How does a small protein grip a surface made mostly of loops, where arginines and polar amides lie among valines, a methionine and a tyrosine? Charged groups need partners or water, while nonpolar ones favor cover. That is the problem posed by this site on a bacterial peptidase M23 domain-containing protein.

The target's sequence: MNYQTKTNLILPFKGTLVVSNGGRTPETNSHNRPADKGPQNQIYAYDFRMDNSGNEKELKDYGVYGIGVIAPGDGIITQVVNGSFDCEAGESDRSVGVGNMVVIDHQNGEYSVICHFKYQSIVVKLGDRVKQGDLLGLCGNTGNTSQPHIHYNLQDDGRGYRAKALPAQFRKILVNEQLKENYEPVRFQWVANL

The starting design, an 86-residue minibinder: QGPVKVGDDYIVNLVPTEDPDEIILSVSDKEGDTLMLILDKNDPKEKKVIEAVERLMADGEPVDVEVDWENLEEFLKKLVEKGEEV

Nothing here is measured; every structure and outcome is a computed prediction. Each mutant is built on the working design, the best so far, and compared with it. Substitutions are always in the binder.

Problem. Binder Glu18 pairs backbones with target Val80, Gly32 grazes target Asn144, and Leu72 rests on target Tyr161. Is the E18H+G32N+L72V mutant a weaker or stronger partner for the target?

Solution. Weaker, the prediction says, so we keep the starting design. No reliable bound arrangement emerges, and contacts cannot tell us which substitution is responsible.

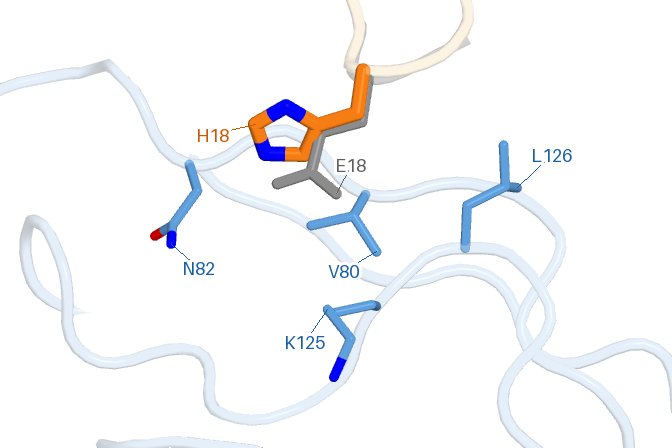
E18H near target Val80, Asn82 and Leu126, with the old side chain gray, the new one orange and target residues blue. Dashes in these pictures mark polar contacts in a single prediction; some don't hold up in repeat predictions, and the text doesn't count them.

Problem. Binder Lys30, in a loop, only brushes target Arg94. What's the binding outcome of K30N?

Solution. No meaningful shift is predicted, and we leave it aside. Asparagine brushes the same arginine, so this side chain probably contributes little.

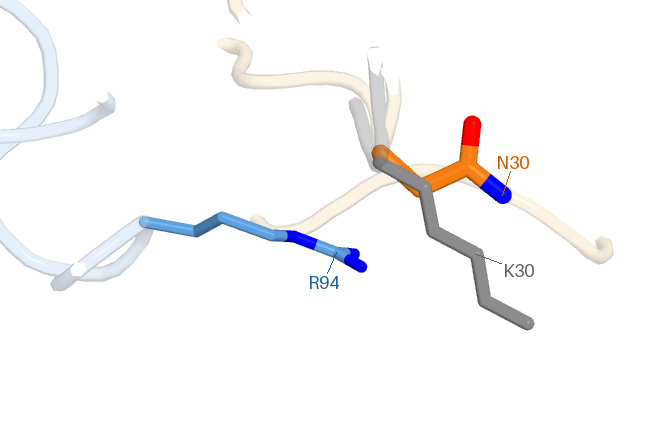
K30N beside target Arg94.

Problem. Binder Ile11, on strand 2, leans against target Arg94, while Thr17 hydrogen-bonds to target Gln79 and touches Val81. Is I11S+T17Y a stronger or weaker binder than the working design?

Solution. Far weaker, as modelled, with no dependable placement on the target. Serine may give up nonpolar contact, or tyrosine may crowd a space suited to threonine; we cannot separate the two.

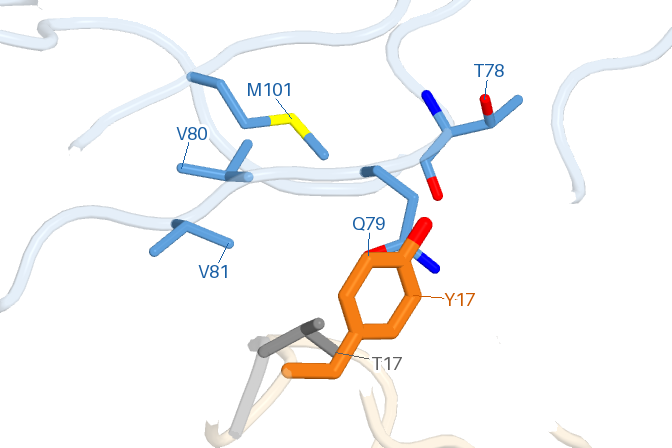
T17Y, laid onto the earlier design's pose, near target Gln79, Val81 and Met101.

Problem. Binder Asp29, on strand 3, forms a salt bridge with target Arg33 and backbone hydrogen bonds to Arg94 and Asn144. Binder Leu37, on strand 4, meets target Tyr161. Is D29Y+L37F a weaker or stronger partner?

Solution. Neither, by prediction, so nothing carries forward. Tyr29 retains only the bond to target Arg94, and Phe37 still meets the target tyrosine. The salt bridge may be dispensable, or its loss offset.

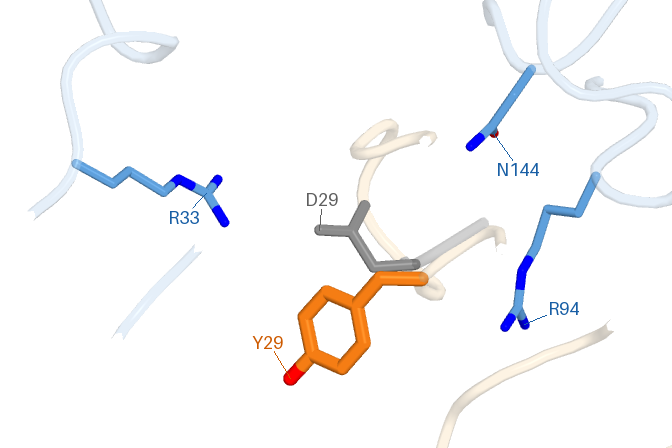
D29Y among target Arg33, Arg94 and Asn144.

Problem. Binder Thr34, on strand 4, lies against target Gly97 and Val98 and hydrogen-bonds to Asn144. What does T34S do to binding?

Solution. An improvement is predicted, and Ser34 enters the working design. It keeps the hydrogen bond and the glycine contact, while binder Val15 and Leu76 now reach target Val96 and Tyr161, respectively. Shedding a methyl while keeping the hydroxyl may let the binder settle more comfortably.

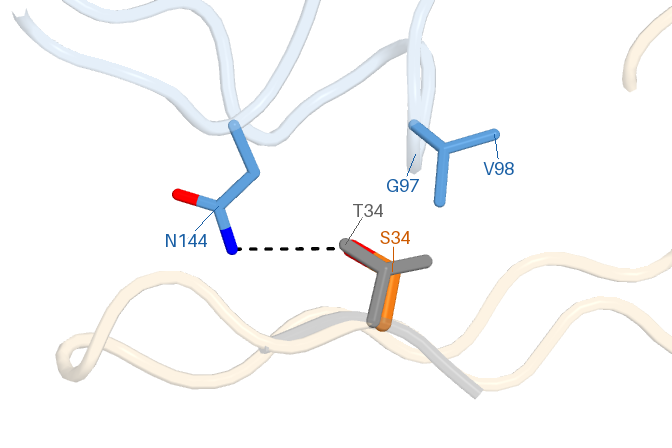
T34S with target Gly97, Val98 and Asn144.

Problem. Binder Asp29 pairs with target Arg33 and bonds through its backbone to Arg94 and Asn144; binder Gly32 skims that asparagine. Is D29Y+G32I stronger or weaker than the working design?

Solution. Weaker in the model, and we discard it. Both new residues make only glancing contact, and position 29's bonds vanish. Since the earlier D29Y mutant holds level, a bulky replacement for the loop's flexible glycine is a suspect, though not an isolated one.

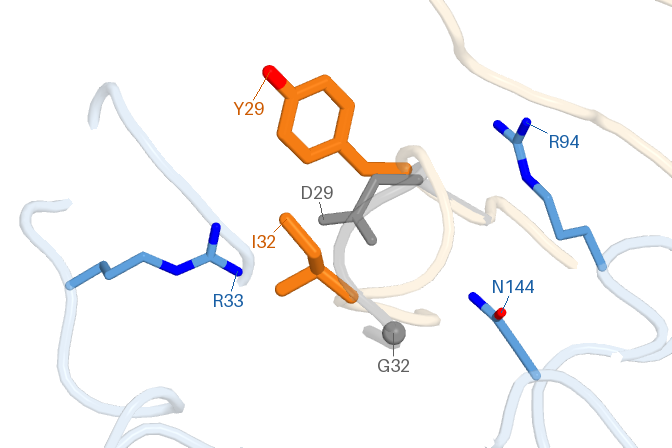
D29Y+G32I near target Arg33, Arg94 and Asn144.

Problem. Binder Glu22, on strand 3, hydrogen-bonds to target Gln79 and forms a salt bridge with Arg159; binder Leu37 touches target Tyr161. Does E22T+L37M make a weaker or stronger partner?

Solution. Stronger, it appears from the prediction, and both carry forward. Thr22 keeps the hydrogen bond without the salt bridge, and Met37 stays on the tyrosine. Flexible, sulfur-bearing methionine often suits aromatic rings, but this pair alone cannot assign credit.

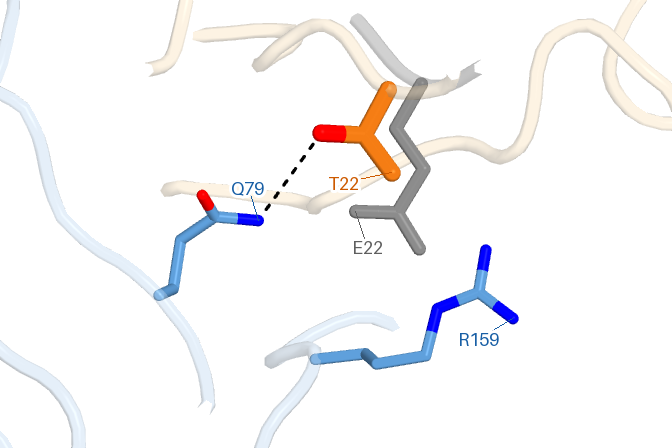
E22T beside target Gln79 and Arg159.

Problem. Binder Glu18 rests on target Val80, their backbones hydrogen-bonded, and binder Met37 lies against target Tyr161. What's the binding outcome of E18L+M37L?

Solution. A large computed reduction, so neither stays. Leu18 preserves the valine contacts, and Leu37 touches target Gly160 as well as Tyr161. The contacts do not explain the drop.

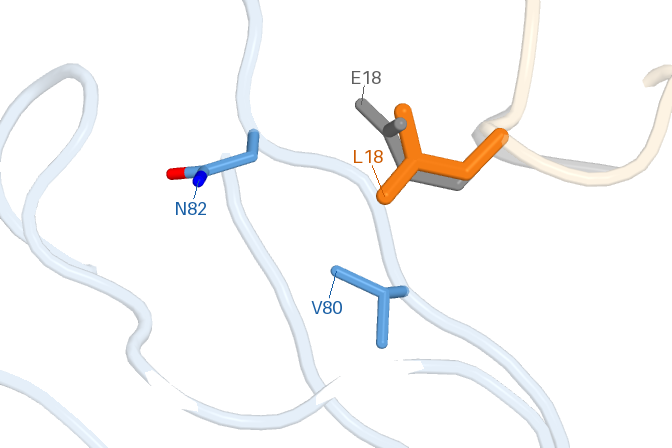
E18L next to target Val80 and Asn82.

Problem. Binder Pro3, in a loop near the chain's start, sits against target Ser95. Is P3S a stronger or weaker binder than the working design?

Solution. Neither; it is predicted to be about on par, and proline remains. Ser3 makes no lasting contact, which suggests that this touch is peripheral.

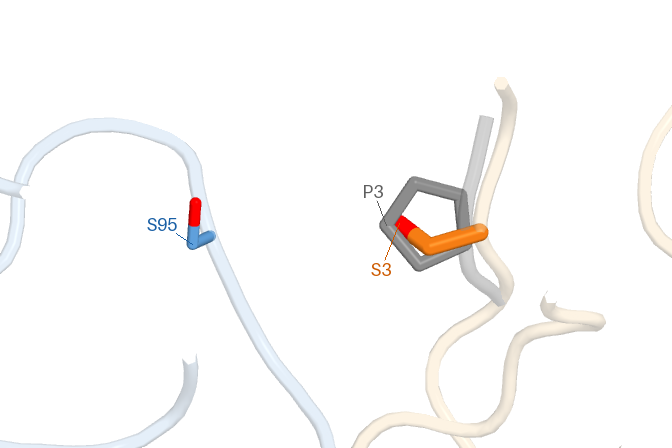
P3S near target Ser95.

Problem. Binder Ser26, on strand 3, grazes target Ser95 and Gly97; binder Glu31 and Leu72 just reach target Arg33 and Tyr161, respectively. Is S26D+E31V+L72I a weaker or stronger partner?

Solution. Weaker, the model suggests, so we pass it over. Asp26 hydrogen-bonds to the target backbone at Gly97 and Val98, Ile72 meets the tyrosine more fully, and Val31 remains marginal. However, binder Ser34 loses its bond to target Asn144. The new bonds may not repay that loss and the cost of stripping water from aspartate.

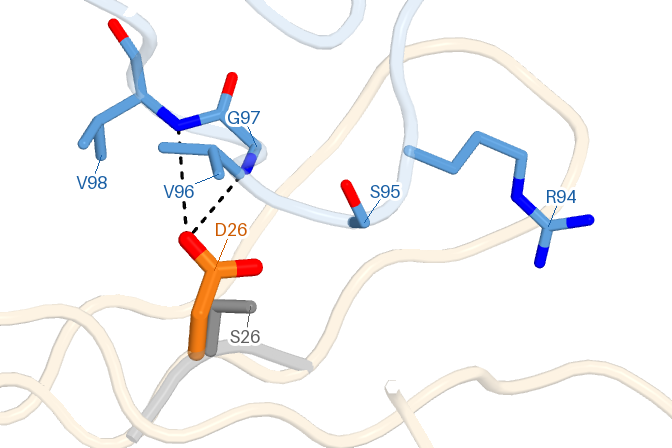
S26D along the target loop from Arg94 to Val98.

Problem. Binder Asp33, on strand 4, forms a salt bridge with target Arg33 and hydrogen-bonds to His31 and, through its backbone, Asn144. Binder Leu76, on helix 2, touches target Tyr161. What does D33I+L76M do to binding?

Solution. It brings a predicted improvement, and we adopt both. Ile33 keeps the backbone bond and nestles against target His31, Arg33 and Pro39, while Met76 stays on the tyrosine. Covering these residues may be worth more than exposed charge pairing, though either substitution could supply the gain.

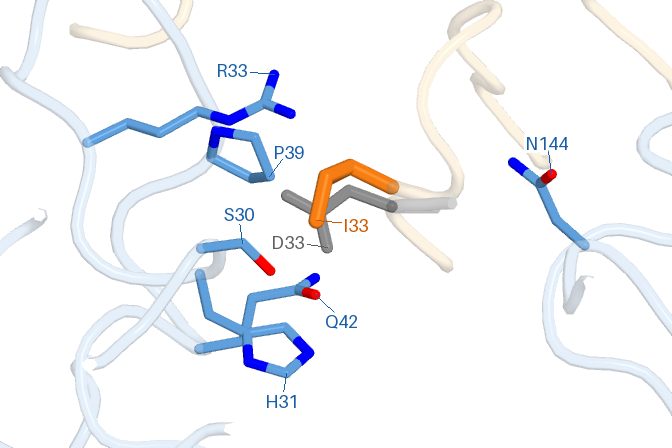
D33I among target His31, Arg33, Pro39 and Asn144.

Problem. Binder Glu46, on helix 1, pairs with target Arg159 and hydrogen-bonds to Tyr161. Is E46D stronger or weaker than the working design?

Solution. Weaker, as computed, so glutamate stays. Asp46 holds no persistent contact with the target. The charge is the same, but a side chain one carbon shorter apparently cannot reach.

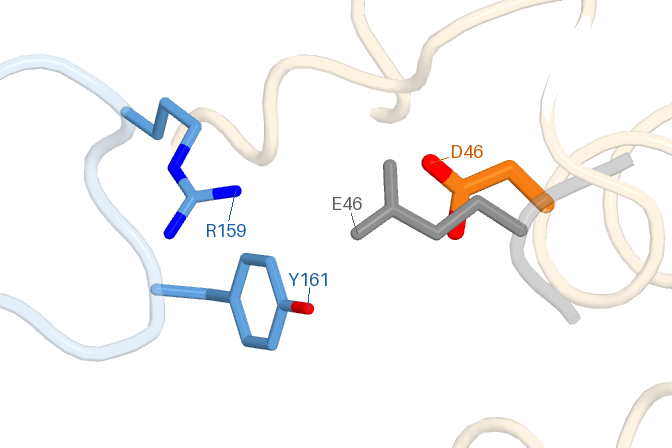
E46D with target Arg159 and Tyr161.

Problem. Binder Met37 lies against target Tyr161. Is M37L, on its own, a weaker or stronger partner?

Solution. Much weaker in the prediction, so methionine stays. Leucine still touches the tyrosine, though binder Leu39 loses contact with it and binder Glu73 gains some. Unbranched methionine probably fits in a way leucine cannot, which could also explain the fall with E18L+M37L.

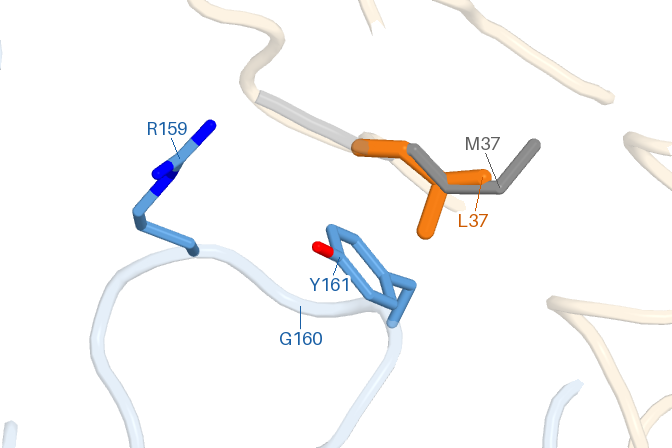
M37L beside target Arg159, Gly160 and Tyr161.

Problem. Binder Ile33 covers target His31, Arg33 and Pro39, and binder Met37 meets target Tyr161. What's the binding outcome of I33D+M37L?

Solution. A large predicted reduction, and the working design stands. Asp33 regains its salt bridge and Leu37 touches the tyrosine, but binder Ile38 loses its backbone pairing with target Arg159. M37L alone is so costly that we learn little about aspartate.

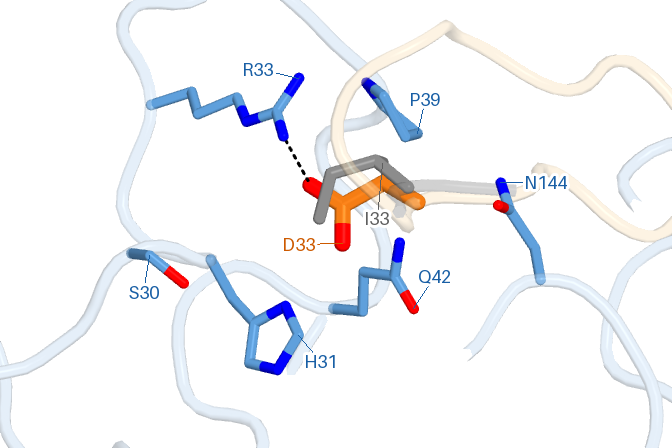
I33D near target His31, Arg33 and Pro39.

Problem. Binder Thr22 hydrogen-bonds to target Gln79, and binder Ile33 sits among target His31, Arg33 and Pro39. Is T22E+I33D a stronger or weaker binder than the working design?

Solution. Weaker, by the model's estimate, and we keep neither. Salt bridges to target Arg159 and Arg33 return, while position 33 loses the proline contact. At least one of the uncharged residues seems preferable, perhaps because carboxylates are costly to remove from water.

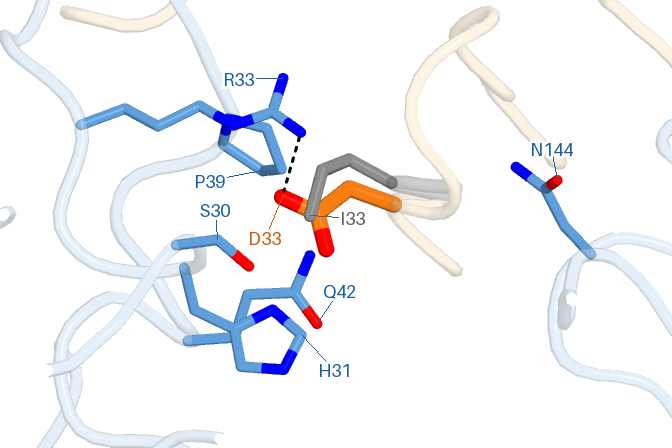
I33D with target His31, Arg33, Gln42 and Asn144.

Problem. Binder Trp69, in a loop, spreads over target Lys37, Gly38 and Pro39; binder Glu73, on helix 2, pairs with target Arg162. Is W69F+E73D a weaker or stronger partner?

Solution. Apparently neither, as modelled, so the working design is unchanged. Phe69 covers the same residues, and Asp73 keeps the salt bridge and bonds to target Tyr161 as binder Glu46 loses that bond. The smaller side chains seem to do similar work.

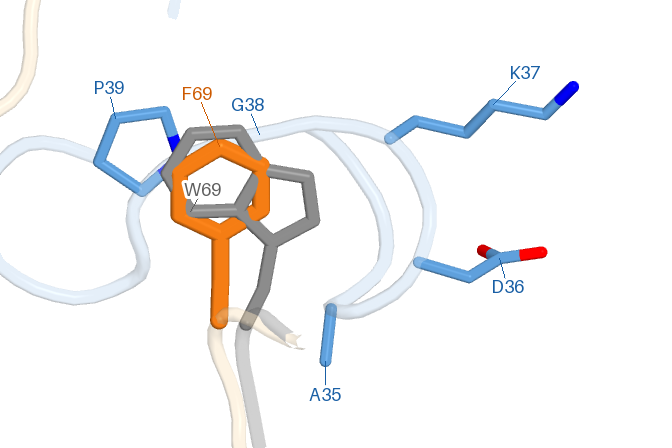
W69F against target Lys37, Gly38 and Pro39.

Problem. Binder Lys5 has no stable contact, Lys30 brushes target Arg94, and Met36, on strand 4, touches target Met101 and Val113. What does K5H+K30N+M36P do to binding?

Solution. An improvement is computed, and all three are kept. His5 and Asn30 only skim target Arg94, whereas Pro36 sits on target Val98 and Met101, and binder Ser34 also reaches that valine. Compact, rigid proline is a plausible source of the gain, but it is not tested alone.

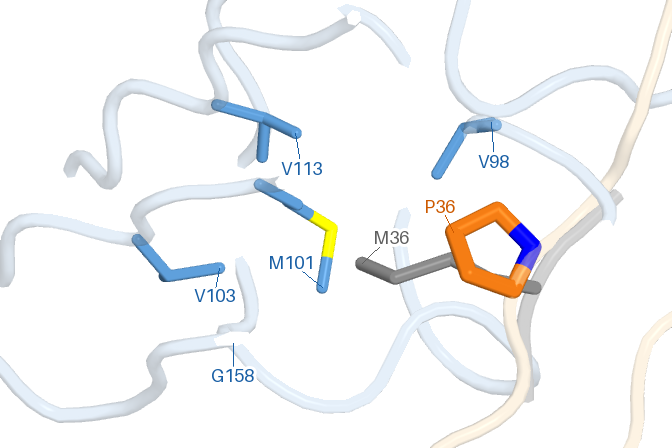
M36P among target Val98, Met101 and Val113.

Problem. Binder Asp29 forms a salt bridge with target Arg33 and a backbone hydrogen bond to Asn144. Is D29S stronger or weaker than the working design?

Solution. Neither; predicted binding is about level, and aspartate remains. Ser29 keeps the backbone bond without the salt bridge, suggesting that this charge adds little.

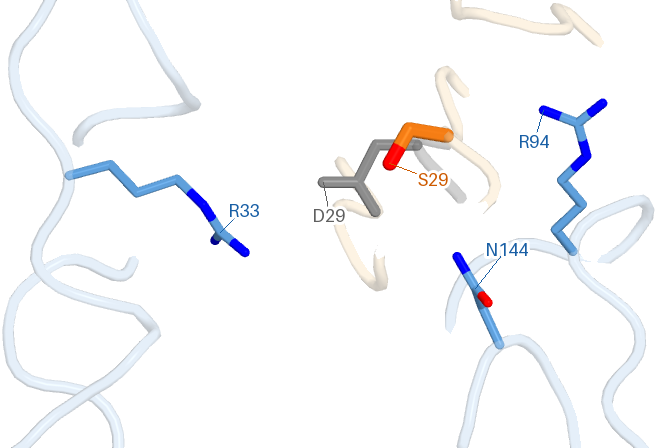
D29S beside target Arg33, Arg94 and Asn144.

The best design overall carries K5H+E22T+K30N+D33I+T34S+M36P+L37M+L76M. It is predicted to be a far better binder than the start, with a confidently modelled interface.

Its sequence: QGPVHVGDDYIVNLVPTEDPDTIILSVSDNEGISLPMILDKNDPKEKKVIEAVERLMADGEPVDVEVDWENLEEFMKKLVEKGEEV

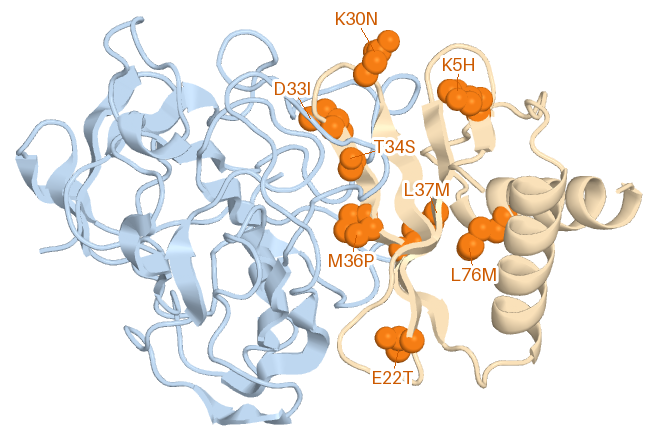
The final complex, with the target pale blue, the binder pale orange and side chains that differ from the start as orange spheres.

What, then, does this target want? The predictions favor an interface built on binder strand 4. The clearest preferences are a small hydroxyl side chain at 34, bonding to target Asn144, and methionine at 37 against target Tyr161, which binder Leu39, Leu72 and Met76 also surround. At binder position 46, they favor glutamate's reach to target Arg159 and Tyr161. Nonpolar Ile33, compact Pro36 and neutral Thr22 in the binder also appear favorable, though only on evidence from combined substitutions. Either tryptophan or phenylalanine seems to serve at 69, and binder positions 3, 29 and 30 tolerate small polar residues.

The predictions argue against leucine at binder position 37 and aspartate at 46, and they counsel caution in replacing binder Ile11, Thr17 or Gly32, each changed only alongside other substitutions. Nor do they favor answering every target arginine with an acid: here, fit and reach appear to matter more than extra salt bridges.